A phenylalanine on a loop of the sensory rhodopsin transducer offered an aromatic contact at one side of the binding site, which continued across several strands and a second, polar loop. The outcomes described here, like the structures behind them, were computed by prediction and not measured.

Target sequence: MNKPIGQTRWAIAEGYIPSWGNGPEPQFTSHETACMLNTSDQDAHVEITIYFSDKEPVGPYRVTVPPRRTLHLRFNDLTDPEPIPRDTDYGSVFESDVPIVVQHTRLDSRQSENALLSTIAYGSND

Starting design, an 84-residue minibinder: HSHKNFPEKYRNFIQSIGRSMERLIEEAKEQGYEFLIKIALEDELRNVADYVGYDEKEFDKEFKKAKNADELIALVREILEYLN

Predicted complex (target, then binder):
């Protein structure tokens, strides 16, 4: 059995969801996305913790990525334990029971130039 | 293909999104992670396709077929032609 690609811990050091945007709606509402890839033959049970500059972290937010699948999770859509506040800087840490890959994508539709960003998250082995 | 009347500010916005996608794909090609950028940009490109009226079934087919950065960029450009 081949070893799955990725790591079990990931961080996205910054995140920010504007409460407004100038793009056509609904397709271009400002948003933050964690793109998760599970190449293993098992469910990936992922716990996400949101960190702030001025208050205690919130979490875990739980999501399952089925075997041999991707999942696009919009931070905008998280509600349990609570919604992620808008107009607020945050960071996020992902812990998975099997290796995954995490890519961060952002659309900031308050501007037309450089509205879309995407980068690999920081992966860590424990 | 279908033409819609797009407000000028939104046309410019979508064209800028397209340029950003092409830049991100080229950077991923240079860094050796083309397959990750394809995954990361799927929903974003689908949103562009939906806005400009590119057929949903055609998007699913063409996106699946795009196996590398050059093919993915070609698809981005094909979708953006709907703005013209």
């Amino acid at each position: 059995m081949n070893k799955p690609i990725g790591q079990t811990r990931w961080a996205i050091a910054e995140g920010y969801i504007p409460s407004w945007g100038n793009g056509p709606e609904p397709q271009f509402t400002s948003h933050e996305t964690a793109c998760m890839l599970n190449t293993s033959d098992q469910d990936a049970h992922v716990e996400i913790t949101i960190y702030f500059s001025d208050k205690e972290p919130v979490g875990p937010y739980r999501v399952t990525v089925p075997p041999r699948r991707t999942l696009h999770l919009r931070f905008n859509d998280l509600t349990d334990p609570e919604p992620i506040p808008r107009d607020t800087d945050y960071g996020s840490v992902f812990e998975s029971d099997v290796p995954i890959v995490v890519q961060h994508t952002r659309l900031d539709s308050r501007q037309s130039e450089n509205a879309l960003l995407s980068t690999i998250a920081y992966g860590s082995n424990d | 293909h279908s033409h819609k009347n797009f407000p000028e500010k939104y046309r410019n916005f979508i064209q800028s999104i397209g340029r950003s996608m092409e830049r991100l794909i080229e950077e991923a090609k240079e860094q050796g992670y083309e397959f990750l950028i394809k995954i990361a940009l799927e929903d974003e490109l689908r949103n562009v396709a939906d806005y400009v009226g590119y057929d949903e079934k055609e998007f699913d087919k063409e996106f699946k077929k795009a196996k590398n950065a050059d093919e993915l960029i070609a698809l981005v450009r094909e979708i953006l032609e709907y703005l013209n």

That phenylalanine, target F28, was surrounded by binder F13 and I14 from helix 1 and N47, V48 and Y51 from helix 2. Helix 1 also lay along target S112 to L117, while helix 2 crossed the strands, where binder E44 hydrogen-bonded to target H31. All mutations were made in the binder, each set on the best design so far, called the template.

I37K/L41E/E42D ranked far worse than the starting design. These three helix 2 residues had only grazed the target, and the variant could not be placed with confidence. Putting charges in place of two hydrophobic side chains may have disturbed the binder's own packing, though the contacts did not establish a cause.

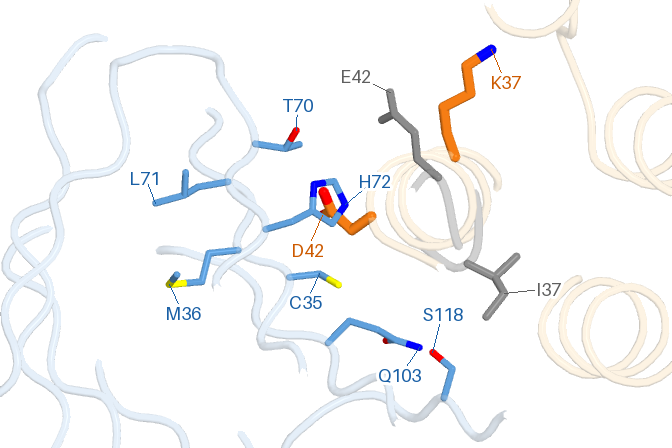
E42D and I37K laid onto the earlier design's pose near target H72, Q103 and S118, with old side chains gray, new ones orange and target residues blue. Each close-up shows one of several predicted models, with close polar atoms joined by dashes; the discussion ignores those that don't recur across predictions.

F13S/E44I/Y51M was also far inferior by the score. Binder F13 had spanned both target loops, Y51 had covered target P24, Q27 and F28, and E44 had bonded to target H31. With two rings and that polar partner removed together, no reliable pose emerged, and the loss could not be assigned to any one.

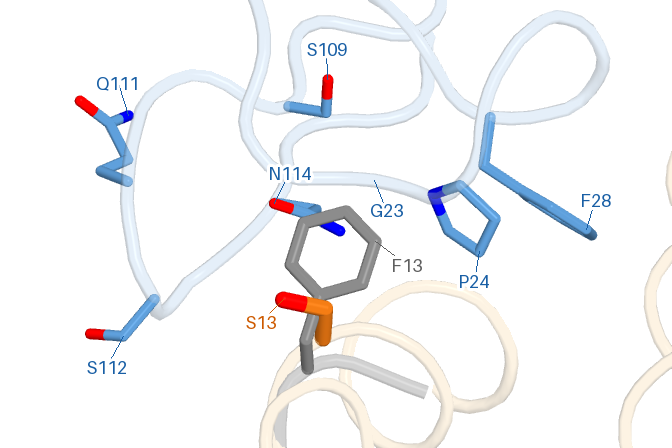
F13S beside target G23, P24, F28, S109 and S112.

With S16A/S20N the modelled interaction got stronger, and this design became the template. Binder A16 gave up the serine's hydrogen bond to the backbone of target S112 but packed against S112 and E113. Binder S20 had scarcely reached the target, whereas N20 bonded to the backbone of target A115 and L116. The longer amide plausibly suited this exposed backbone, although neither mutation was tested alone.

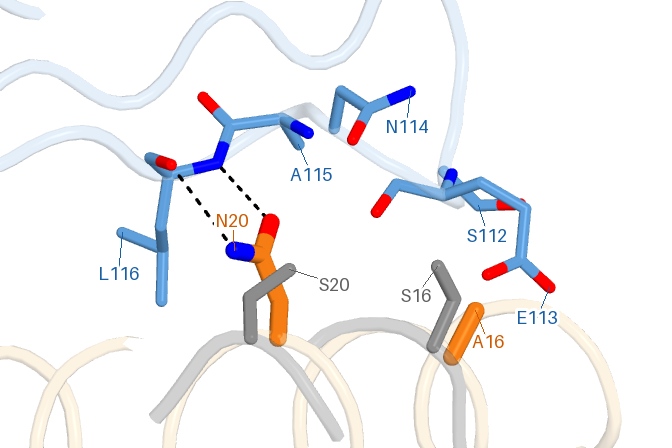
S20N and S16A along target S112 to L116.

F35W/D43P ranked better again and was carried forward. In helix 2, the larger ring of W35 rested on target L37, which F35 had only brushed. Binder P43 stayed against target H72 without the aspartate's hydrogen bond. Added nonpolar contact may have outweighed both that loss and the disappearance of a bond from binder R23 to target N114.

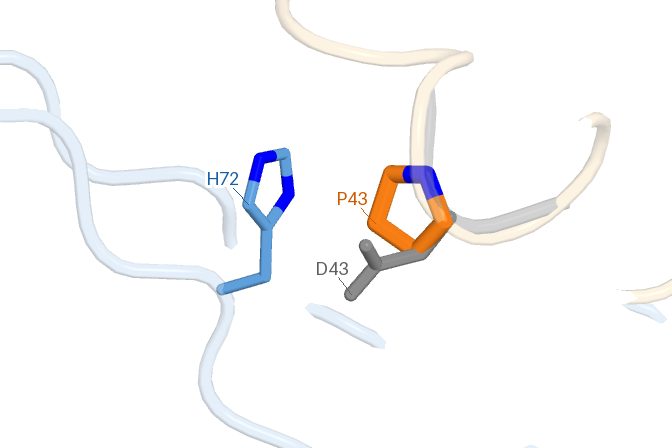
D43P next to target H72.

R19D/I39G/V48A made the predicted interaction far weaker. Binder R19 lost its salt bridge to target E113, which an aspartate would tend to repel. Binder G39 kept the backbone bond to target H72 but had no side chain to lay on T70, and binder A48 hardly reached target F28. Any of these losses could have contributed.

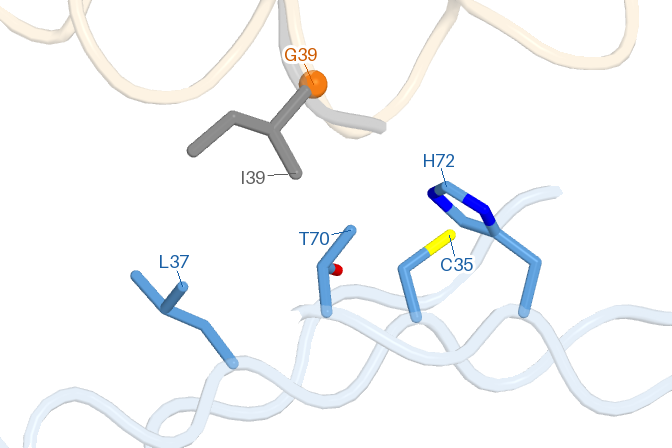
I39G near target C35, L37, T70 and H72.

Y33R/D50E/L80M left the ranking about the same, so the template was retained. Binder R33 just reached target I120, and position 80 in helix 4 made no stable target contact with either side chain. Binder E50 lost the hydrogen bond that D50 had made to target Q27, with no evident net cost.

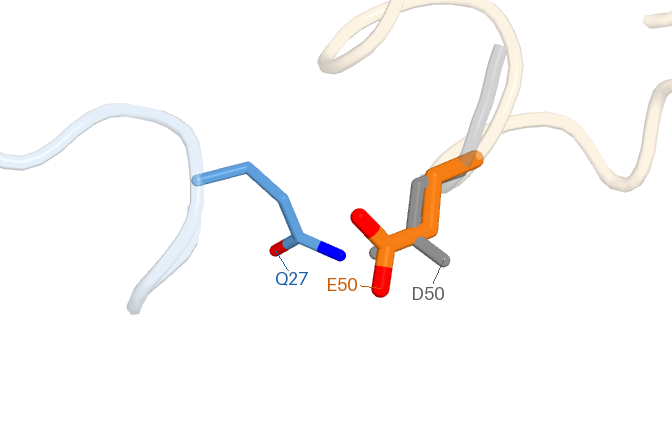
D50E beside target Q27.

E26Q/D50E likewise scored level with the template and was not adopted. Position 26 in helix 1 had no lasting target contact before or after. The bond to target Q27 was lost again, suggesting that it was dispensable.

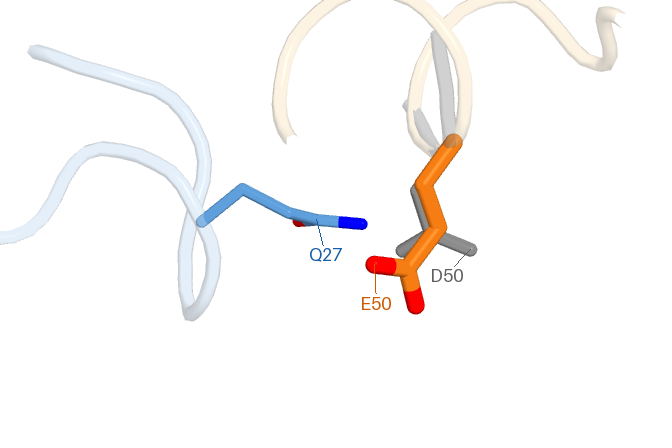
D50E and its neighbor, target Q27.

F13T/R19K/L24A was inferior by the score. Binder T13 retained only target S109 from the phenylalanine's broad footprint, and binder A24 no longer packed on target L116 and L117. Binder K19 kept a positive charge but not the salt bridge to target E113. Binder I17 picked up target F28 and L107, apparently too little to replace what the larger side chains had covered.

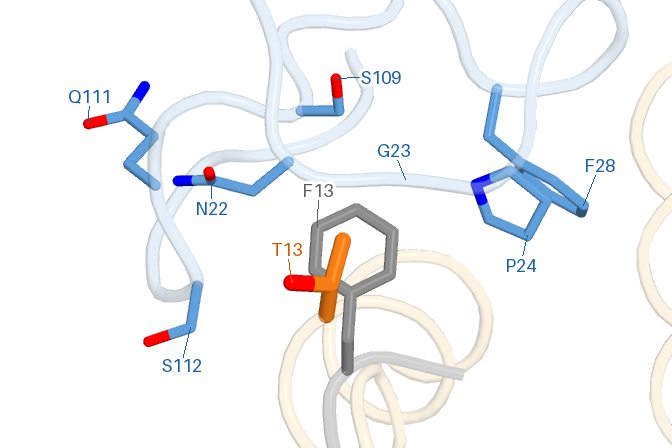
F13T among target G23, P24, F28, S109 and S112.

Y10W/I17M ranked worse. Both helix 1 side chains gained contact, W10 adding target N22 to G23 and P24, and M17 settling on target L107. In helix 2, however, N47 lost its bond to the backbone of target Q27, and Y51 lost its packing on that residue. The extra bulk may have shifted how the binder sat against this loop.

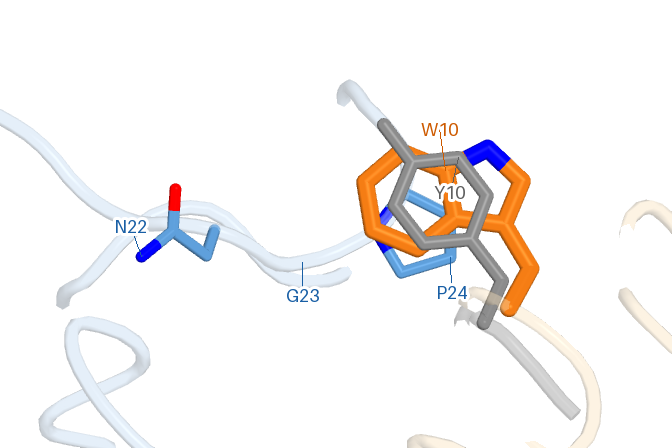
Y10W against target N22, G23 and P24.

For L24F/I39M/P43Q, the modelled interaction got much weaker. Binder F24 and Q43 kept their predecessors' partners, and M39 added target C35 and L37. The same two contacts with target Q27 disappeared, but that alone did not readily explain so large a drop.

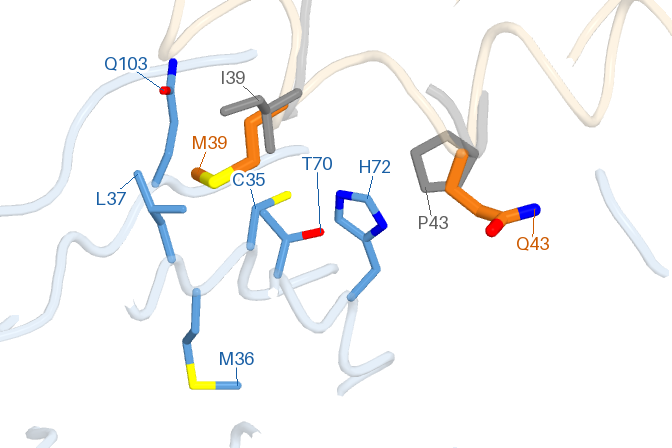
I39M and P43Q near target C35, L37, T70 and H72.

E26Q/L80M made no appreciable difference to the score, and the template stayed. Neither position held a steady target contact before or after, consistent with their tolerance of these mild changes. Binder R23 regained its bond to target N114 without a visible benefit.

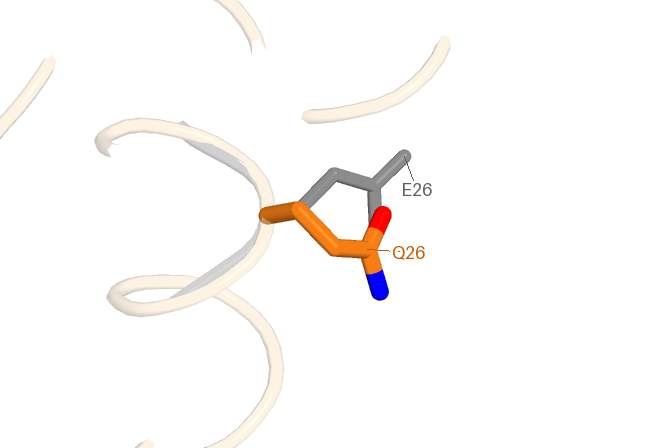
E26Q, with no target residue close enough to be drawn.

I37V/E44D ranked far worse. Binder V37 was as marginal a contact as the isoleucine had been. Binder D44, one methylene shorter than glutamate, lost the hydrogen bond to target H31 and only skimmed H31, T105 and L116, while the salt bridge from binder R19 also went. Lost reach at position 44 was the likelier cause, since its charge was unchanged.

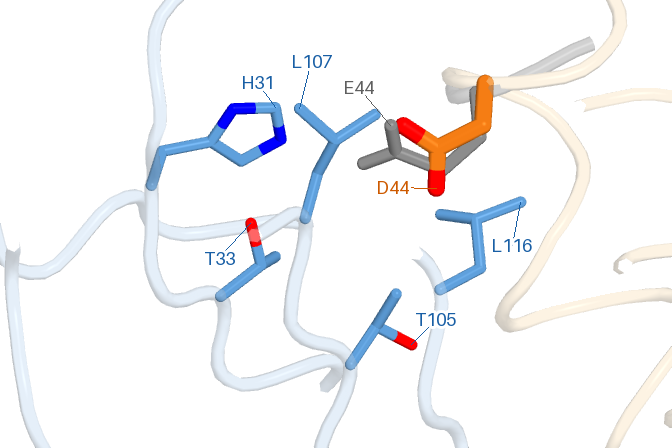
E44D facing target H31, T105 and L116.

A16Y/A40S weakened the predicted interaction. Binder Y16 touched the same target residues as the alanine, and S40 in helix 2 gained a hydrogen bond to target S118. Meanwhile binder R19 lost its salt bridge, E44 its packing on target H31, and N47 its bond to target Q27. Larger side chains at these close positions may have displaced more useful contacts.

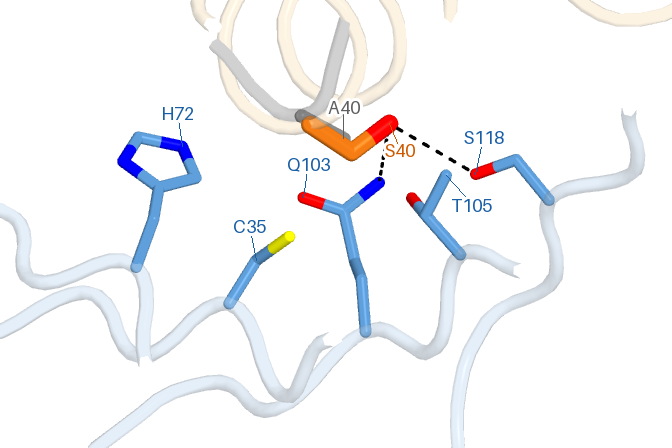
A40S near target C35, Q103 and S118.

Y10E/I14L/A40N was far inferior by the score. Without a ring, binder E10 kept target P24 but lost G23, while binder L14 still met target F28. Binder N40 bonded to target S118, as serine had, but binder L36 came off target V101 and E44 off target T105. Both polar replacements of A40 thus added a bond in designs that fell behind, though neither was tested alone.

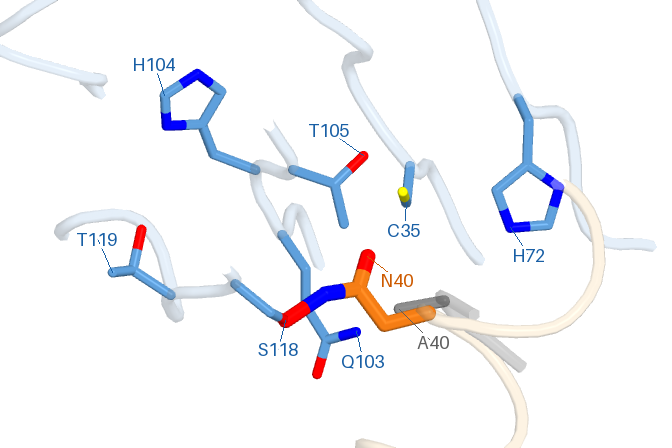
A40N near target Q103, T105 and S118.

N12E/Y33R/L45I ranked better and became the template. Positions 12 and 45 made no steady target contact in either form, and binder R33 only brushed target I120. Elsewhere, binder R23 gained a salt bridge to target E113, and N20 packed on target E113 and N114. Y33R had already appeared in a neutral design, so an indirect effect of the other mutations was plausible, but the contacts did not reveal how it arose.

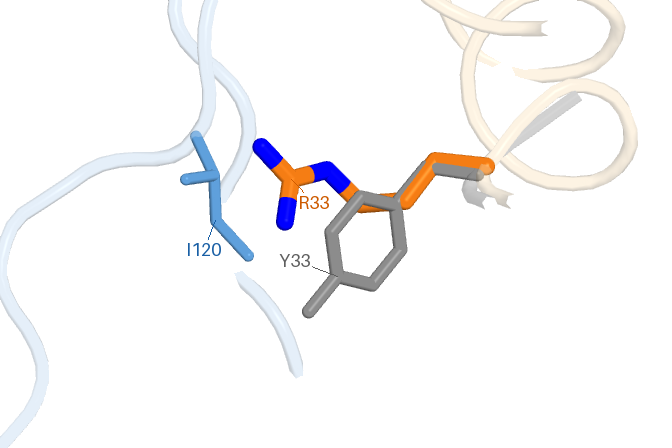
Y33R beside target I120.

With R23Q/N47E/Y51I the modelled interaction got weaker. Binder Q23 lost the arginine's salt bridge and hydrogen bonds at target E113 and N114. Binder E47 lost the bond to the backbone of target Q27, probably because a carboxylate cannot donate a hydrogen bond as an amide can. Binder I51 kept all the tyrosine's partners, which pointed toward the polar losses as the cause.

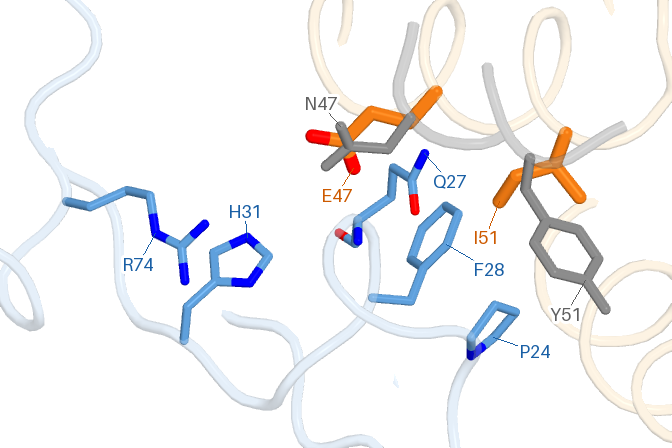
Y51I and N47E around target P24, Q27 and F28.

Y10M/L24F/L36G ranked far worse. Binder M10 lost target G23, and G36 exchanged the leucine's packing on target V101 and Q103 for a backbone bond to Q103. Binder F24 added target S118, while binder I39 left target T70. Lost hydrophobic cover and a glycine within a helix were plausible costs, and L24F had now featured in two large declines.

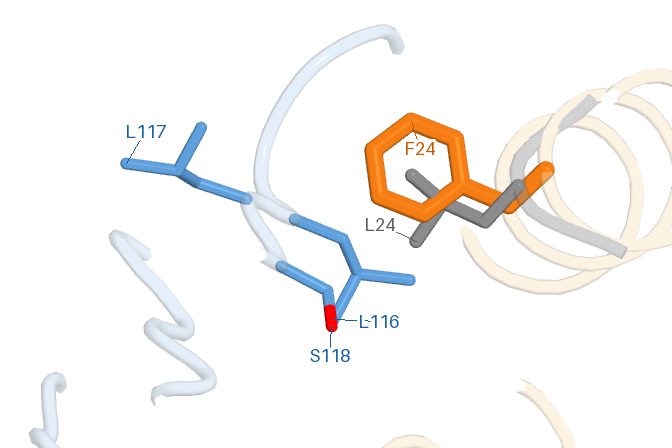
L24F against target L116, L117 and S118.

L24Q/N47D was inferior by the score despite new polar contacts. Binder Q24 bonded to the backbone of target S118 but stopped packing on L116, and nearby binder N20 lost its bond to target A115. Binder D47 formed a salt bridge with target R74 in place of the bond to Q27. Neither gain appeared to repay the contacts surrendered.

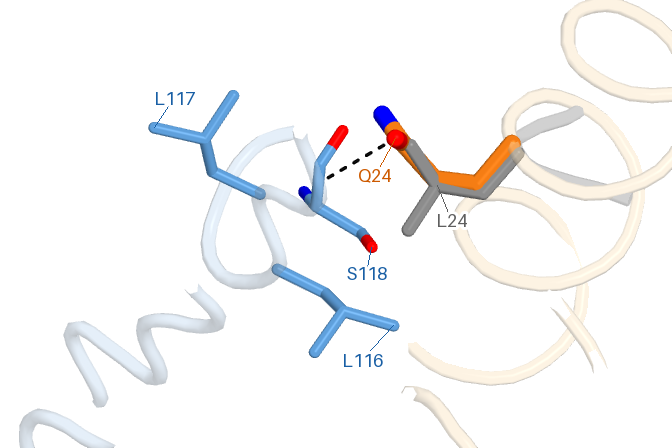
L24Q beside target L116, L117 and S118.

The best design overall carried N12E/S16A/S20N/Y33R/F35W/D43P/L45I. It ranked far better than the start, and its interface was predicted with confidence.

Final sequence: HSHKNFPEKYREFIQAIGRNMERLIEEAKEQGREWLIKIALEPEIRNVADYVGYDEKEFDKEFKKAKNADELIALVREILEYLN

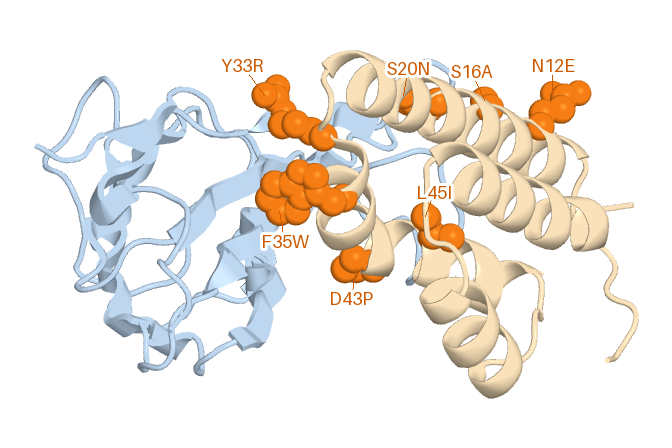
The final complex, with the target pale blue, the binder pale orange and side chains that differ from the start as orange spheres.

Because mutations came in groups, the preferences at single positions remained inferences. Around target G23, P24 and F28, the predictions favored binder Y10 and F13 as aromatic cover, supported by I14, V48 and Y51, with an amide at 47 for the backbone of target Q27. Along target S112 to L117, they favored a small residue at binder 16, asparagine at 20 to bond with the backbone, arginines at 19 and 23 for target E113, and leucine at 24. Over the strands, they favored hydrophobic W35, L36, I39 and P43 on the binder, a small A40, and a glutamate at 44 long enough to reach target H31. Binder positions 26, 50 and 80 tolerated conservative changes.

The predictions argued against shrinking the hydrophobic contacts, shortening E44, or putting charges at binder 37 and 41. They also discouraged extra bulk or new polar bonds that came at the expense of the existing contacts with target Q27, H31 and E113.